User: The target is a RelE/ParE family toxin of a type II toxin-antitoxin system, from an Omnitrophica bacterium.
Target sequence: MRNIVILPSFERSLKKLTPQEKKQTAESLETFNGMLAFGHFPTGLGFKKINHDKYELRVTIRLRVVMKIEGDACYLVLVGNHDEVRRYLRNYR
Starting nanobody, numbered sequentially along the chain: EVQLVESGGGLVQAGGSLRLSCAASGSTLSDNANRWYRQAPGKQRELVASINSRGIIEYVDSVKGRFTISRDNAENTLYLQMNSLKPEDTAVYYCWDFDLNAGSIDYWGQGTQVTVSS

Structure prediction before any mutation:
């Protein structure tokens, strides 16, 4: 069973979103969590590896969630646009 | 603050029925995904049934056709109707709520014991 853990960085980035963007983010994470809970790989969700331990889940054409996966834990790092994600990755590998 | 309180567990003979309830406060269940999990002695907690924010329902194979998950939006309550109970269904049953707006994503009840005697 995979646990989702919210990091302070994710909380800060989530607060910047519009109510609609927060709802879209919640629905995407709900779907992702549901597929993992039933033992399915989350294909078809715009889920991809972006470096050694970081993954991206696409929420909309402009919005994505960065997560770090270690063992049975999935750490939510950031939600943001393409430029925000790129800036994060440059600063934190 | 999200609180989930399960009730309706008890001792029942094989073939019998129970209805579990999970009353929620601090979260609107119908806006979220909700699930029932169970944990038998000496085993890991396992998923039983889910209903997502759009009302899409899914069951694990071992309970399909016997268990029904539902929500009462007016009462903000999640239910699990359990029919044709088997000794293998003996476990502590937990309510679960996925509420990102409440500041976390994993909210759990305290659990309710279900014991099915042969």
């Amino acid at each position: 069973m995979r646990n989702i853990v919210i990091l302070p960085s994710f909380e800060r980035s989530l607060k910047k979103l519009t109510p609609q963007e927060k709802k879209q983010t919640a629905e995407s994470l709900e779907t992702f969590n549901g597929m993992l809970a039933f033992g399915h790989f989350p294909t078809g969700l715009g889920f991809k590896k972006i470096n050694h331990d970081k993954y991206e889940l696409r929420v909309t054409i402009r919005l994505r969630v960065v997560m770090k996966i270690e063992g049975d834990a999935c750490y939510l790092v950031l939600v943001g646009n393409h430029d925000e994600v790129r800036r994060y990755l440059r600063n934190y590998r | 603050e999200v609180q989930l309180v399960e009730s309706g567990g008890g001792l029942v003979q094989a073939g019998g029925s129970l209805r579990l309830s999970c009353a929620a406060s601090g979260s609107t269940l119908s806006d979220n995904a909700n699930r029932w999990y169970r944990q038998a002695p000496g085993k890991q907690r396992e998923l039983v049934a889910s209903i997502n924010s759009r009302g899409i329902i899914e069951y694990v194979d071992s309970v399909k056709g016997r268990f029904t998950i539902s929500r009462d939006n007016a009462e903000n309550t999640l239910y699990l109707q359990m029919n044709s109970l088997k000794p293998e269904d003996t476990a502590v049953y937990y309510c679960w709520d996925f509420d990102l707006n409440a500041g976390s994503i994993d909210y759990w009840g305290q659990g309710t014991q279900v014991t099915v005697s042969s």
The structures and binding effects discussed here are all computed estimates, and only experiments could confirm them. Good or bad for binding: glycine 103 to histidine, in CDR3?

Expert: Good, by prediction, so this mutant becomes the running best. Gly103 only grazes the target's Glu11; His103 lightly touches both Ile6 and Glu11. Nearby, the binder's Ala102 now packs against Glu11 and Leu100 reaches Leu29, while Phe98 gives up Asn33. A plausible reason is that histidine's polar, sometimes positively charged ring suits an acidic neighbour better than a bare glycine does.

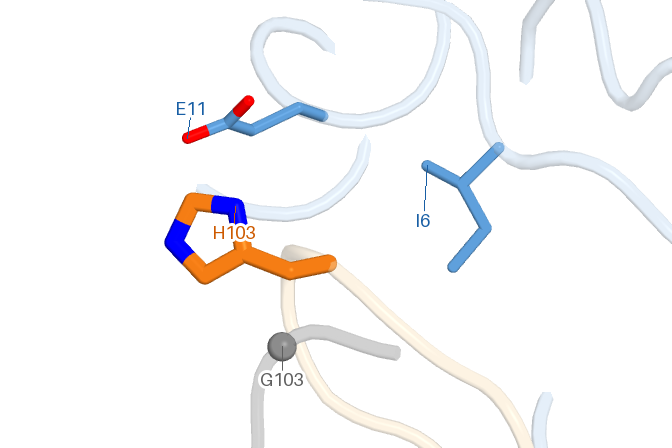
Glycine 103 to histidine, with the old side chain in gray, the new one in orange, and target residues Ile6 and Glu11 in blue. These views use one predicted model apiece and draw its polar contacts as dashes; the text goes by what most predictions agree on, which may be fewer bonds.

User: Kindly let me know what you would expect serine 50 to aspartate (CDR2) together with phenylalanine 98 to aspartate (CDR3) to do to the strength of binding, if anything.

Expert: Probably weaken it, and by a large margin, so the running best stays. Ser50 packs against the target's Phe38, and Phe98 lies against Ala26, Leu29 and Glu30. With both replacements, the model no longer settles on a reliable placement for the binder. Aspartate is charged and small, a likely mismatch for a largely greasy patch that also holds an acidic residue. The pair can't tell us how the damage divides.

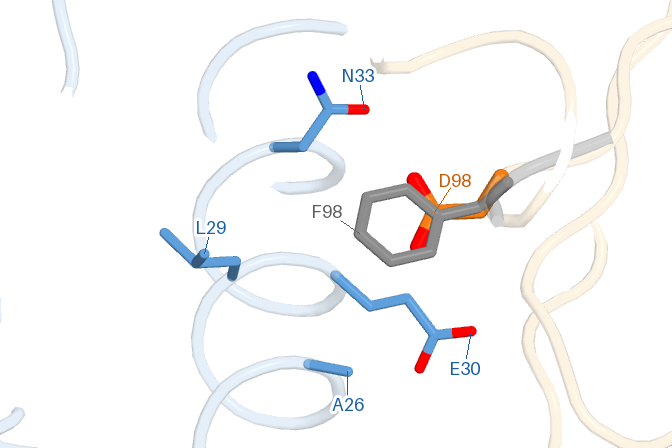
Phenylalanine 98 to aspartate, laid onto the earlier design's pose, near target residues Ala26, Leu29, Glu30 and Asn33.

User: May I ask you to tell me whether the mutant with serine 53 to histidine and tyrosine 59 to leucine, both in CDR2, binds the target less or more avidly than the running best?

Expert: About equally avidly, according to the prediction, so it is not carried forward. Ser53 makes two hydrogen bonds to the target's Glu30, one through its backbone. His53 loses the backbone bond, keeps a hydrogen bond to Glu30 and leans on Glu27 and Glu30. Residue 59 brushes Phe38 either way. The new packing may offset the lost bond.

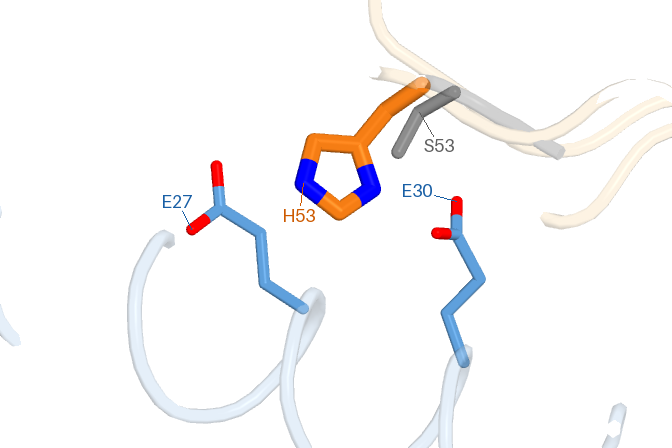
Serine 53 to histidine, beside target residues Glu27 and Glu30.

User: Would you expect leucine 100 to alanine, in CDR3, to loosen this binder's hold on the target?

Expert: Yes, it is predicted to loosen it severely, and the running best stands. Leu100 packs on the target's Leu14, Ala26 and Leu29; Ala100 retains only Ala26. The binder's Ala102 also loses its packing on Glu11. This is a lone replacement, so the loss belongs to it. Alanine is probably just too small to fill this apolar site.

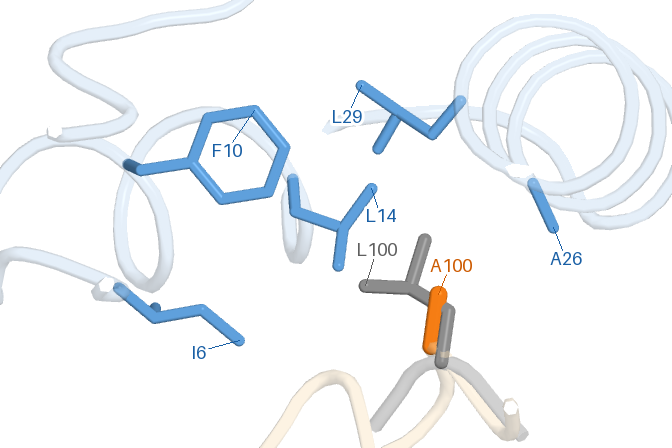
Leucine 100 to alanine, with target residues Ile6, Phe10, Leu14, Ala26 and Leu29.

User: If we make alanine 33 to glutamine (CDR1) and serine 50 to aspartate (CDR2), do we lose affinity?

Expert: Yes, affinity is predicted to fall, and this mutant is dropped. Ala33 packs on Glu30 and bonds to it through its backbone. Gln33 keeps the packing and gains a hydrogen bond to Asn33 of the target, but the backbone bond goes. Asp50 still packs on Phe38. Elsewhere, Phe98 leaves Glu30 and Ala102 leaves Glu11, while Arg35 now bonds to Asn33's backbone. Putting a negative charge against apolar Phe38 may contribute, though the two replacements can't be separated.

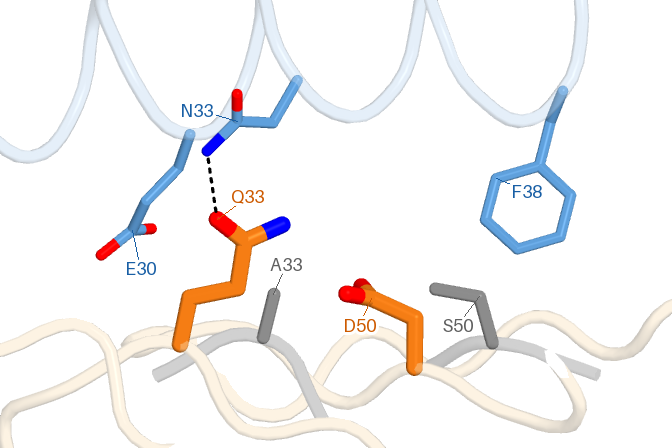
Alanine 33 to glutamine and serine 50 to aspartate, with target residues Glu30, Asn33 and Phe38.

User: I need a binder at least as good as the running best. Does the mutant with glutamate 58 to arginine (CDR2) and histidine 103 back to glycine (CDR3) clear that bar?

Expert: No, it is predicted to fall far short. Glu58 packs on the target's Phe38 and hydrogen-bonds to His40; Arg58 keeps the packing but not the bond. Gly103 has no lasting contact. The binder's Arg54 gains a salt bridge with Glu27, yet contacts from Ala33, Ser50 and Ala102 disappear. Undoing His103 should cost something, judging by the first mutant; how much Arg58 adds is unclear. The running best is unchanged.

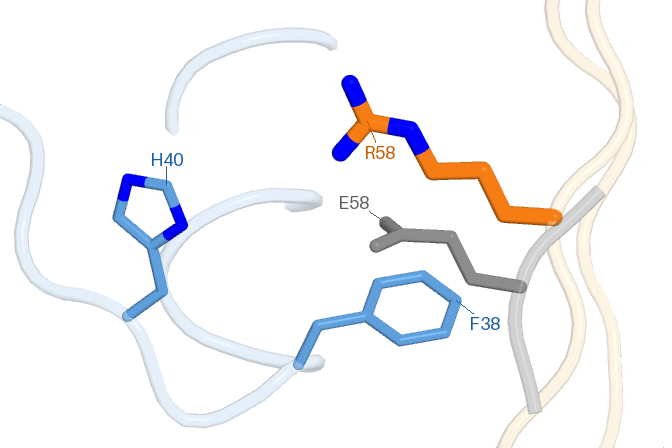
Glutamate 58 to arginine, near target residues Phe38 and His40.

User: Good or bad for binding: leucine 100 to phenylalanine with serine 104 to aspartate, both in CDR3?

Expert: Bad, the prediction says, so the running best remains. Phe100 actually meets more of the target than Leu100 does: Phe10, Leu14, Thr25, Ala26 and Leu29. Asp104, however, loses Ser104's light touch on Ile6, and Ala102 comes away from Glu11. A charged aspartate beside apolar Ile6 is a reasonable suspect, but the pair doesn't prove it, and more contacts clearly didn't bring a better prediction.

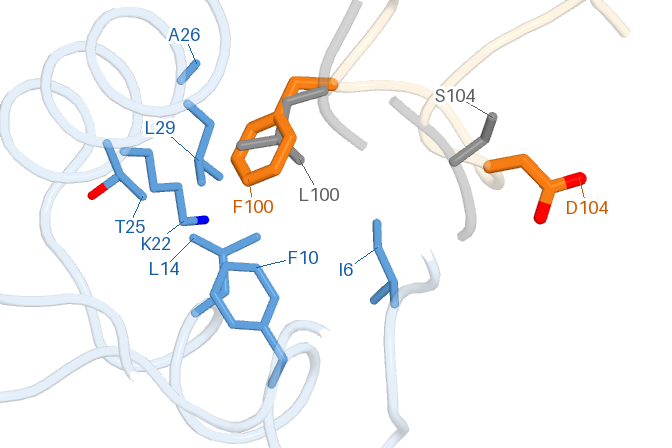
Leucine 100 to phenylalanine and serine 104 to aspartate, among target residues Ile6, Phe10, Leu14, Lys22, Thr25, Ala26 and Leu29.

User: Kindly let me know what you would expect asparagine 101 to serine, in CDR3, to do to the strength of binding, if anything.

Expert: Probably next to nothing, so the running best is kept. Asn101 only skims the target's Ile6 and Leu14, and Ser101 does the same. Swapping one small polar side chain for another at the margin of the contact would be expected to matter little.

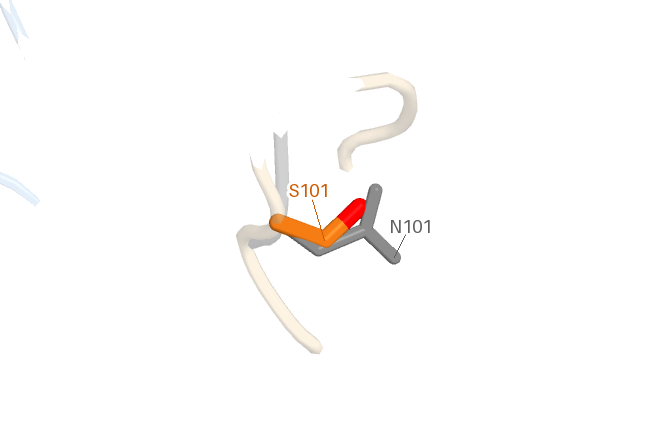
Asparagine 101 to serine, with no target residue close enough to be drawn.

User: May I ask you to tell me whether the mutant with phenylalanine 98 to tyrosine and alanine 102 to leucine, both in CDR3, binds the target less or more avidly than the running best?

Expert: Far less avidly, by prediction, and it is set aside. Phe98 packs on the target's Ala26, Leu29 and Glu30, and Ala102 on Glu11. After the replacements, no dependable pose emerges. Tyrosine brings a polar hydroxyl to a mostly apolar spot, and leucine is bulkier than alanine; either could disturb the fit, and nothing here separates them.

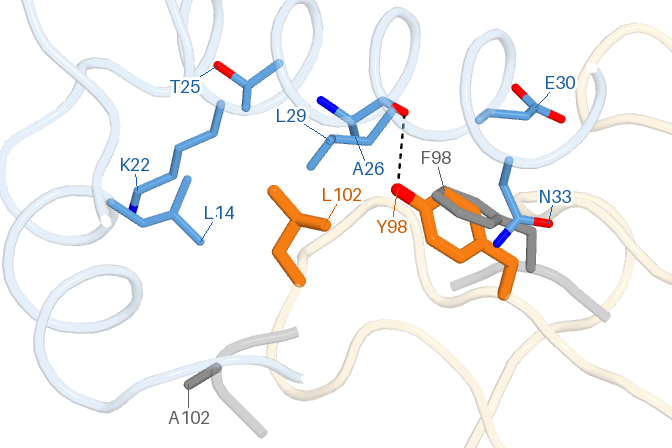
Phenylalanine 98 to tyrosine and alanine 102 to leucine, with target residues Leu14, Lys22, Thr25, Ala26, Leu29, Glu30 and Asn33.

User: Would you expect tryptophan 96 to tyrosine plus histidine 103 to arginine, both in CDR3, to loosen this binder's hold on the target?

Expert: Yes, the model expects it to loosen greatly, so the running best holds. That is surprising from the contacts: Tyr96 turns Trp96's faint touch on the target's Asn33 into a hydrogen bond, Arg54 gains a salt bridge with Glu27, and Phe98 reaches Asn33. On the other side, Arg103 finds no stable partner and Ala102 loses Glu11. These changes don't account for so large a drop.

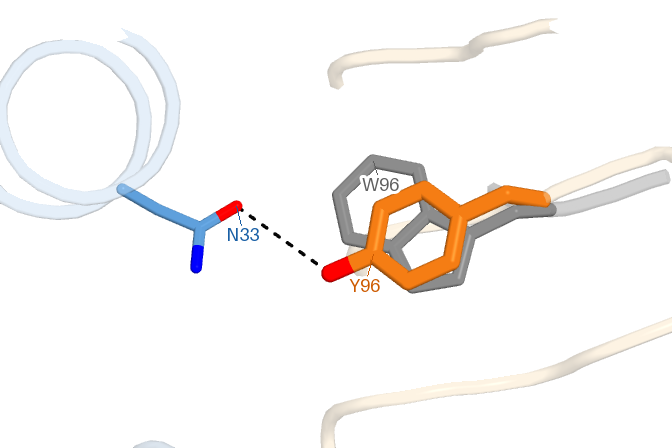
Tryptophan 96 to tyrosine, beside target residue Asn33.

User: If we make serine 50 to proline (CDR2) and phenylalanine 98 to tyrosine (CDR3), do we lose affinity?

Expert: Yes, a great deal of it, according to the prediction, and the running best stays. Ser50's packing on Phe38 and Phe98's on Ala26, Leu29 and Glu30 can no longer be placed with confidence. Proline is rigid and may strain the loop, but tyrosine 98 arrives with it, so the blame is shared.

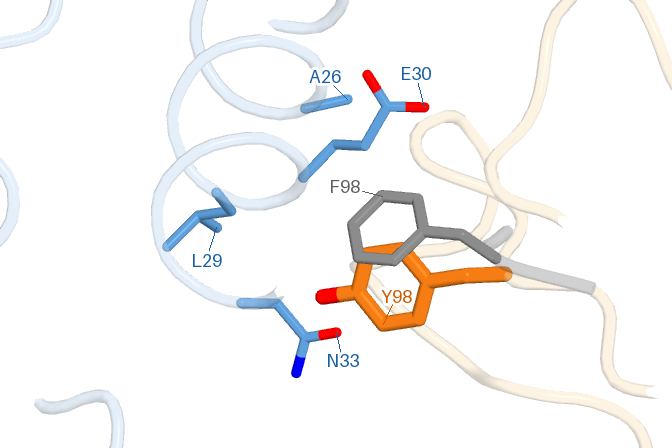
Phenylalanine 98 to tyrosine, laid onto the earlier design's pose, near target residues Ala26, Leu29, Glu30 and Asn33.

User: I need a binder at least as good as the running best. Does the mutant with serine 50 to glycine (CDR2) and serine 104 to arginine (CDR3) clear that bar?

Expert: Yes, and it is predicted to surpass it, becoming the new running best. The contacts don't show why. Gly50 merely touches the target's Phe38, where Ser50 packed on it, and Arg104 grazes Ile6 much as Ser104 did. The gain belongs to the pair.

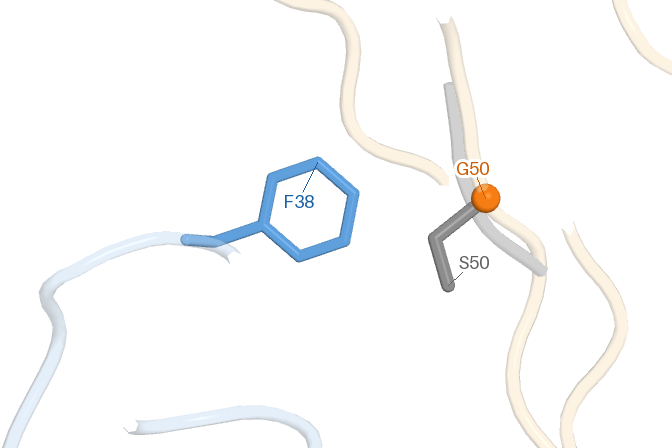
Serine 50 to glycine, near target residue Phe38.

User: Good or bad for binding: aspartate 99 to lysine with isoleucine 105 to valine, both in CDR3?

Expert: Good, as predicted, and this mutant takes over as the running best. Neither Asp99 nor Lys99 holds a steady contact. Val105 still packs on the target's Ile4 and Ile6, as Ile105 did; both are apolar and branched. Phe98 also regains Asn33. Replacing a negative charge with a positive one may ease repulsion from the target's acidic residues, though that is only a guess, and the pair shares the credit.

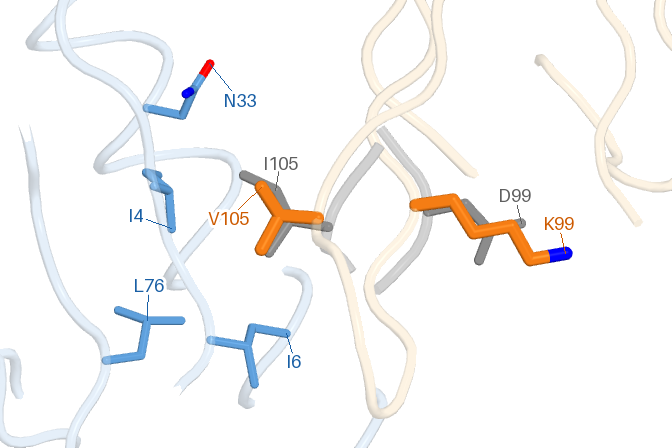
Isoleucine 105 to valine and aspartate 99 to lysine, with target residues Ile4, Ile6, Asn33 and Leu76.

User: Kindly let me know what you would expect asparagine 32 to tyrosine and arginine 35 to serine, both in CDR1, to do to the strength of binding, if anything.

Expert: Probably weaken it drastically, leaving the running best in place. Asn32 lightly touches the target's Glu30, and Arg35 hydrogen-bonds to Asn33. Once both are replaced, the predicted pose is unreliable. Serine is much shorter than arginine and probably can't reach Asn33, but the bulkier Tyr32 could also contribute.

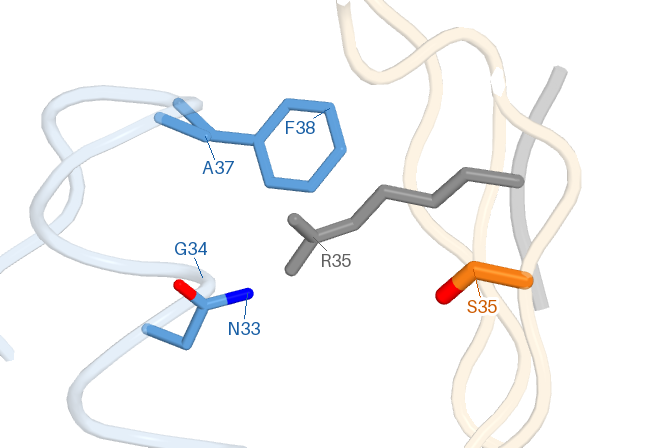
Arginine 35 to serine, around target residues Asn33, Gly34, Ala37 and Phe38.

User: May I ask you to tell me whether the mutant with glutamate 58 to arginine (CDR2) and phenylalanine 98 to leucine (CDR3) binds the target less or more avidly than the running best?

Expert: Less avidly, in the model's estimate, so it goes no further. Arg58 again keeps Phe38 but loses the hydrogen bond to His40. Leu98 still packs on Glu30 and Asn33 but lets go of Leu29. Leucine lacks phenylalanine's broad aromatic face, which may explain part of the loss.

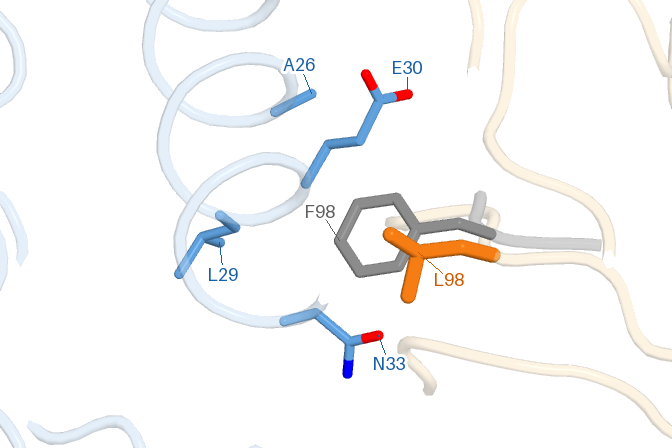
Phenylalanine 98 to leucine, with target residues Ala26, Leu29, Glu30 and Asn33.

User: Would you expect serine 53 to alanine (CDR2) and phenylalanine 98 to tyrosine (CDR3) to loosen this binder's hold on the target?

Expert: Yes, it is predicted to loosen, and the running best survives. Ala53 only brushes Glu30, losing both of Ser53's hydrogen bonds. Tyr98 gains hydrogen bonds to the backbone of Ala26 and Glu30 and keeps Leu29 and Glu30, but loses Asn33. Trp96 also leaves Asn33, and Leu100 leaves Leu14 and Leu29. The new bonds apparently don't repay those losses.

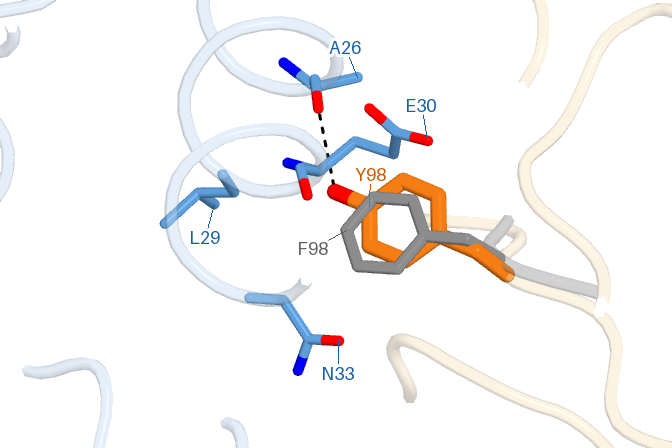
Phenylalanine 98 to tyrosine, with target residues Ala26, Leu29, Glu30 and Asn33.

User: If we make leucine 100 to isoleucine and arginine 104 to valine, both in CDR3, do we lose affinity?

Expert: Yes, affinity is predicted to drop, so the running best is retained. Leu100 packs on the target's Leu14, Thr25, Ala26 and Leu29; Ile100 keeps only the last two. Val104 touches Ile6 as lightly as Arg104 did, and Trp96 loses Asn33. Isoleucine's different branching may fit the pocket less well, but losing Arg104's charge could matter too.

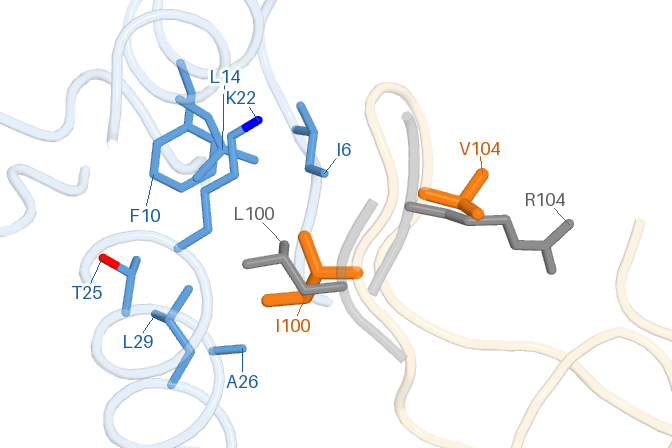
Leucine 100 to isoleucine and arginine 104 to valine, among target residues Ile6, Phe10, Leu14, Lys22, Thr25, Ala26 and Leu29.

User: Which design is best overall, then?

Expert: The mutant that brought in Lys99 and Val105, which also carries Gly50, His103 and Arg104. It is predicted to bind far better than the starting nanobody.
Best design: EVQLVESGGGLVQAGGSLRLSCAASGSTLSDNANRWYRQAPGKQRELVAGINSRGIIEYVDSVKGRFTISRDNAENTLYLQMNSLKPEDTAVYYCWDFKLNAHRVDYWGQGTQVTVSS

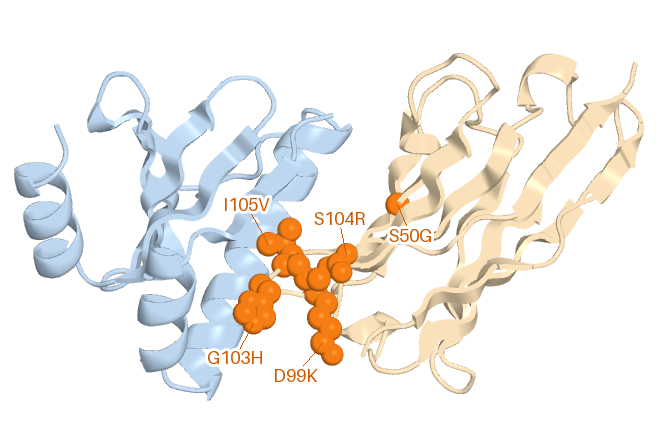
The whole complex, with the target in pale blue, the binder in pale orange, and the side chains that differ from the start as orange spheres.

User: What does this target want from a binder?

Expert: The predictions favor an apolar CDR3 core framed by polar contacts. At 100, keep leucine: alanine alone is predicted to be very costly, and phenylalanine and isoleucine each sit in weaker pairs. At 98, phenylalanine looks preferable, since aspartate, tyrosine and leucine all appear in losing pairs, never alone. At 105, a branched apolar residue suits Ile4 and Ile6.

Around that core, keep Ser53 and Ala33 for Glu30, Arg35 for Asn33, and Glu58 for Phe38 and His40. Histidine at 53 seems tolerable, while the case against changing the others rests on paired replacements. At 103, histidine is favored over glycine.

Avoid aspartate at 50, where glycine belongs to a winning pair, and be wary of aspartate at 104, where arginine does. Position 101 looks forgiving. Above all, don't simply count contacts: some mutants gain them and are still predicted to bind less well.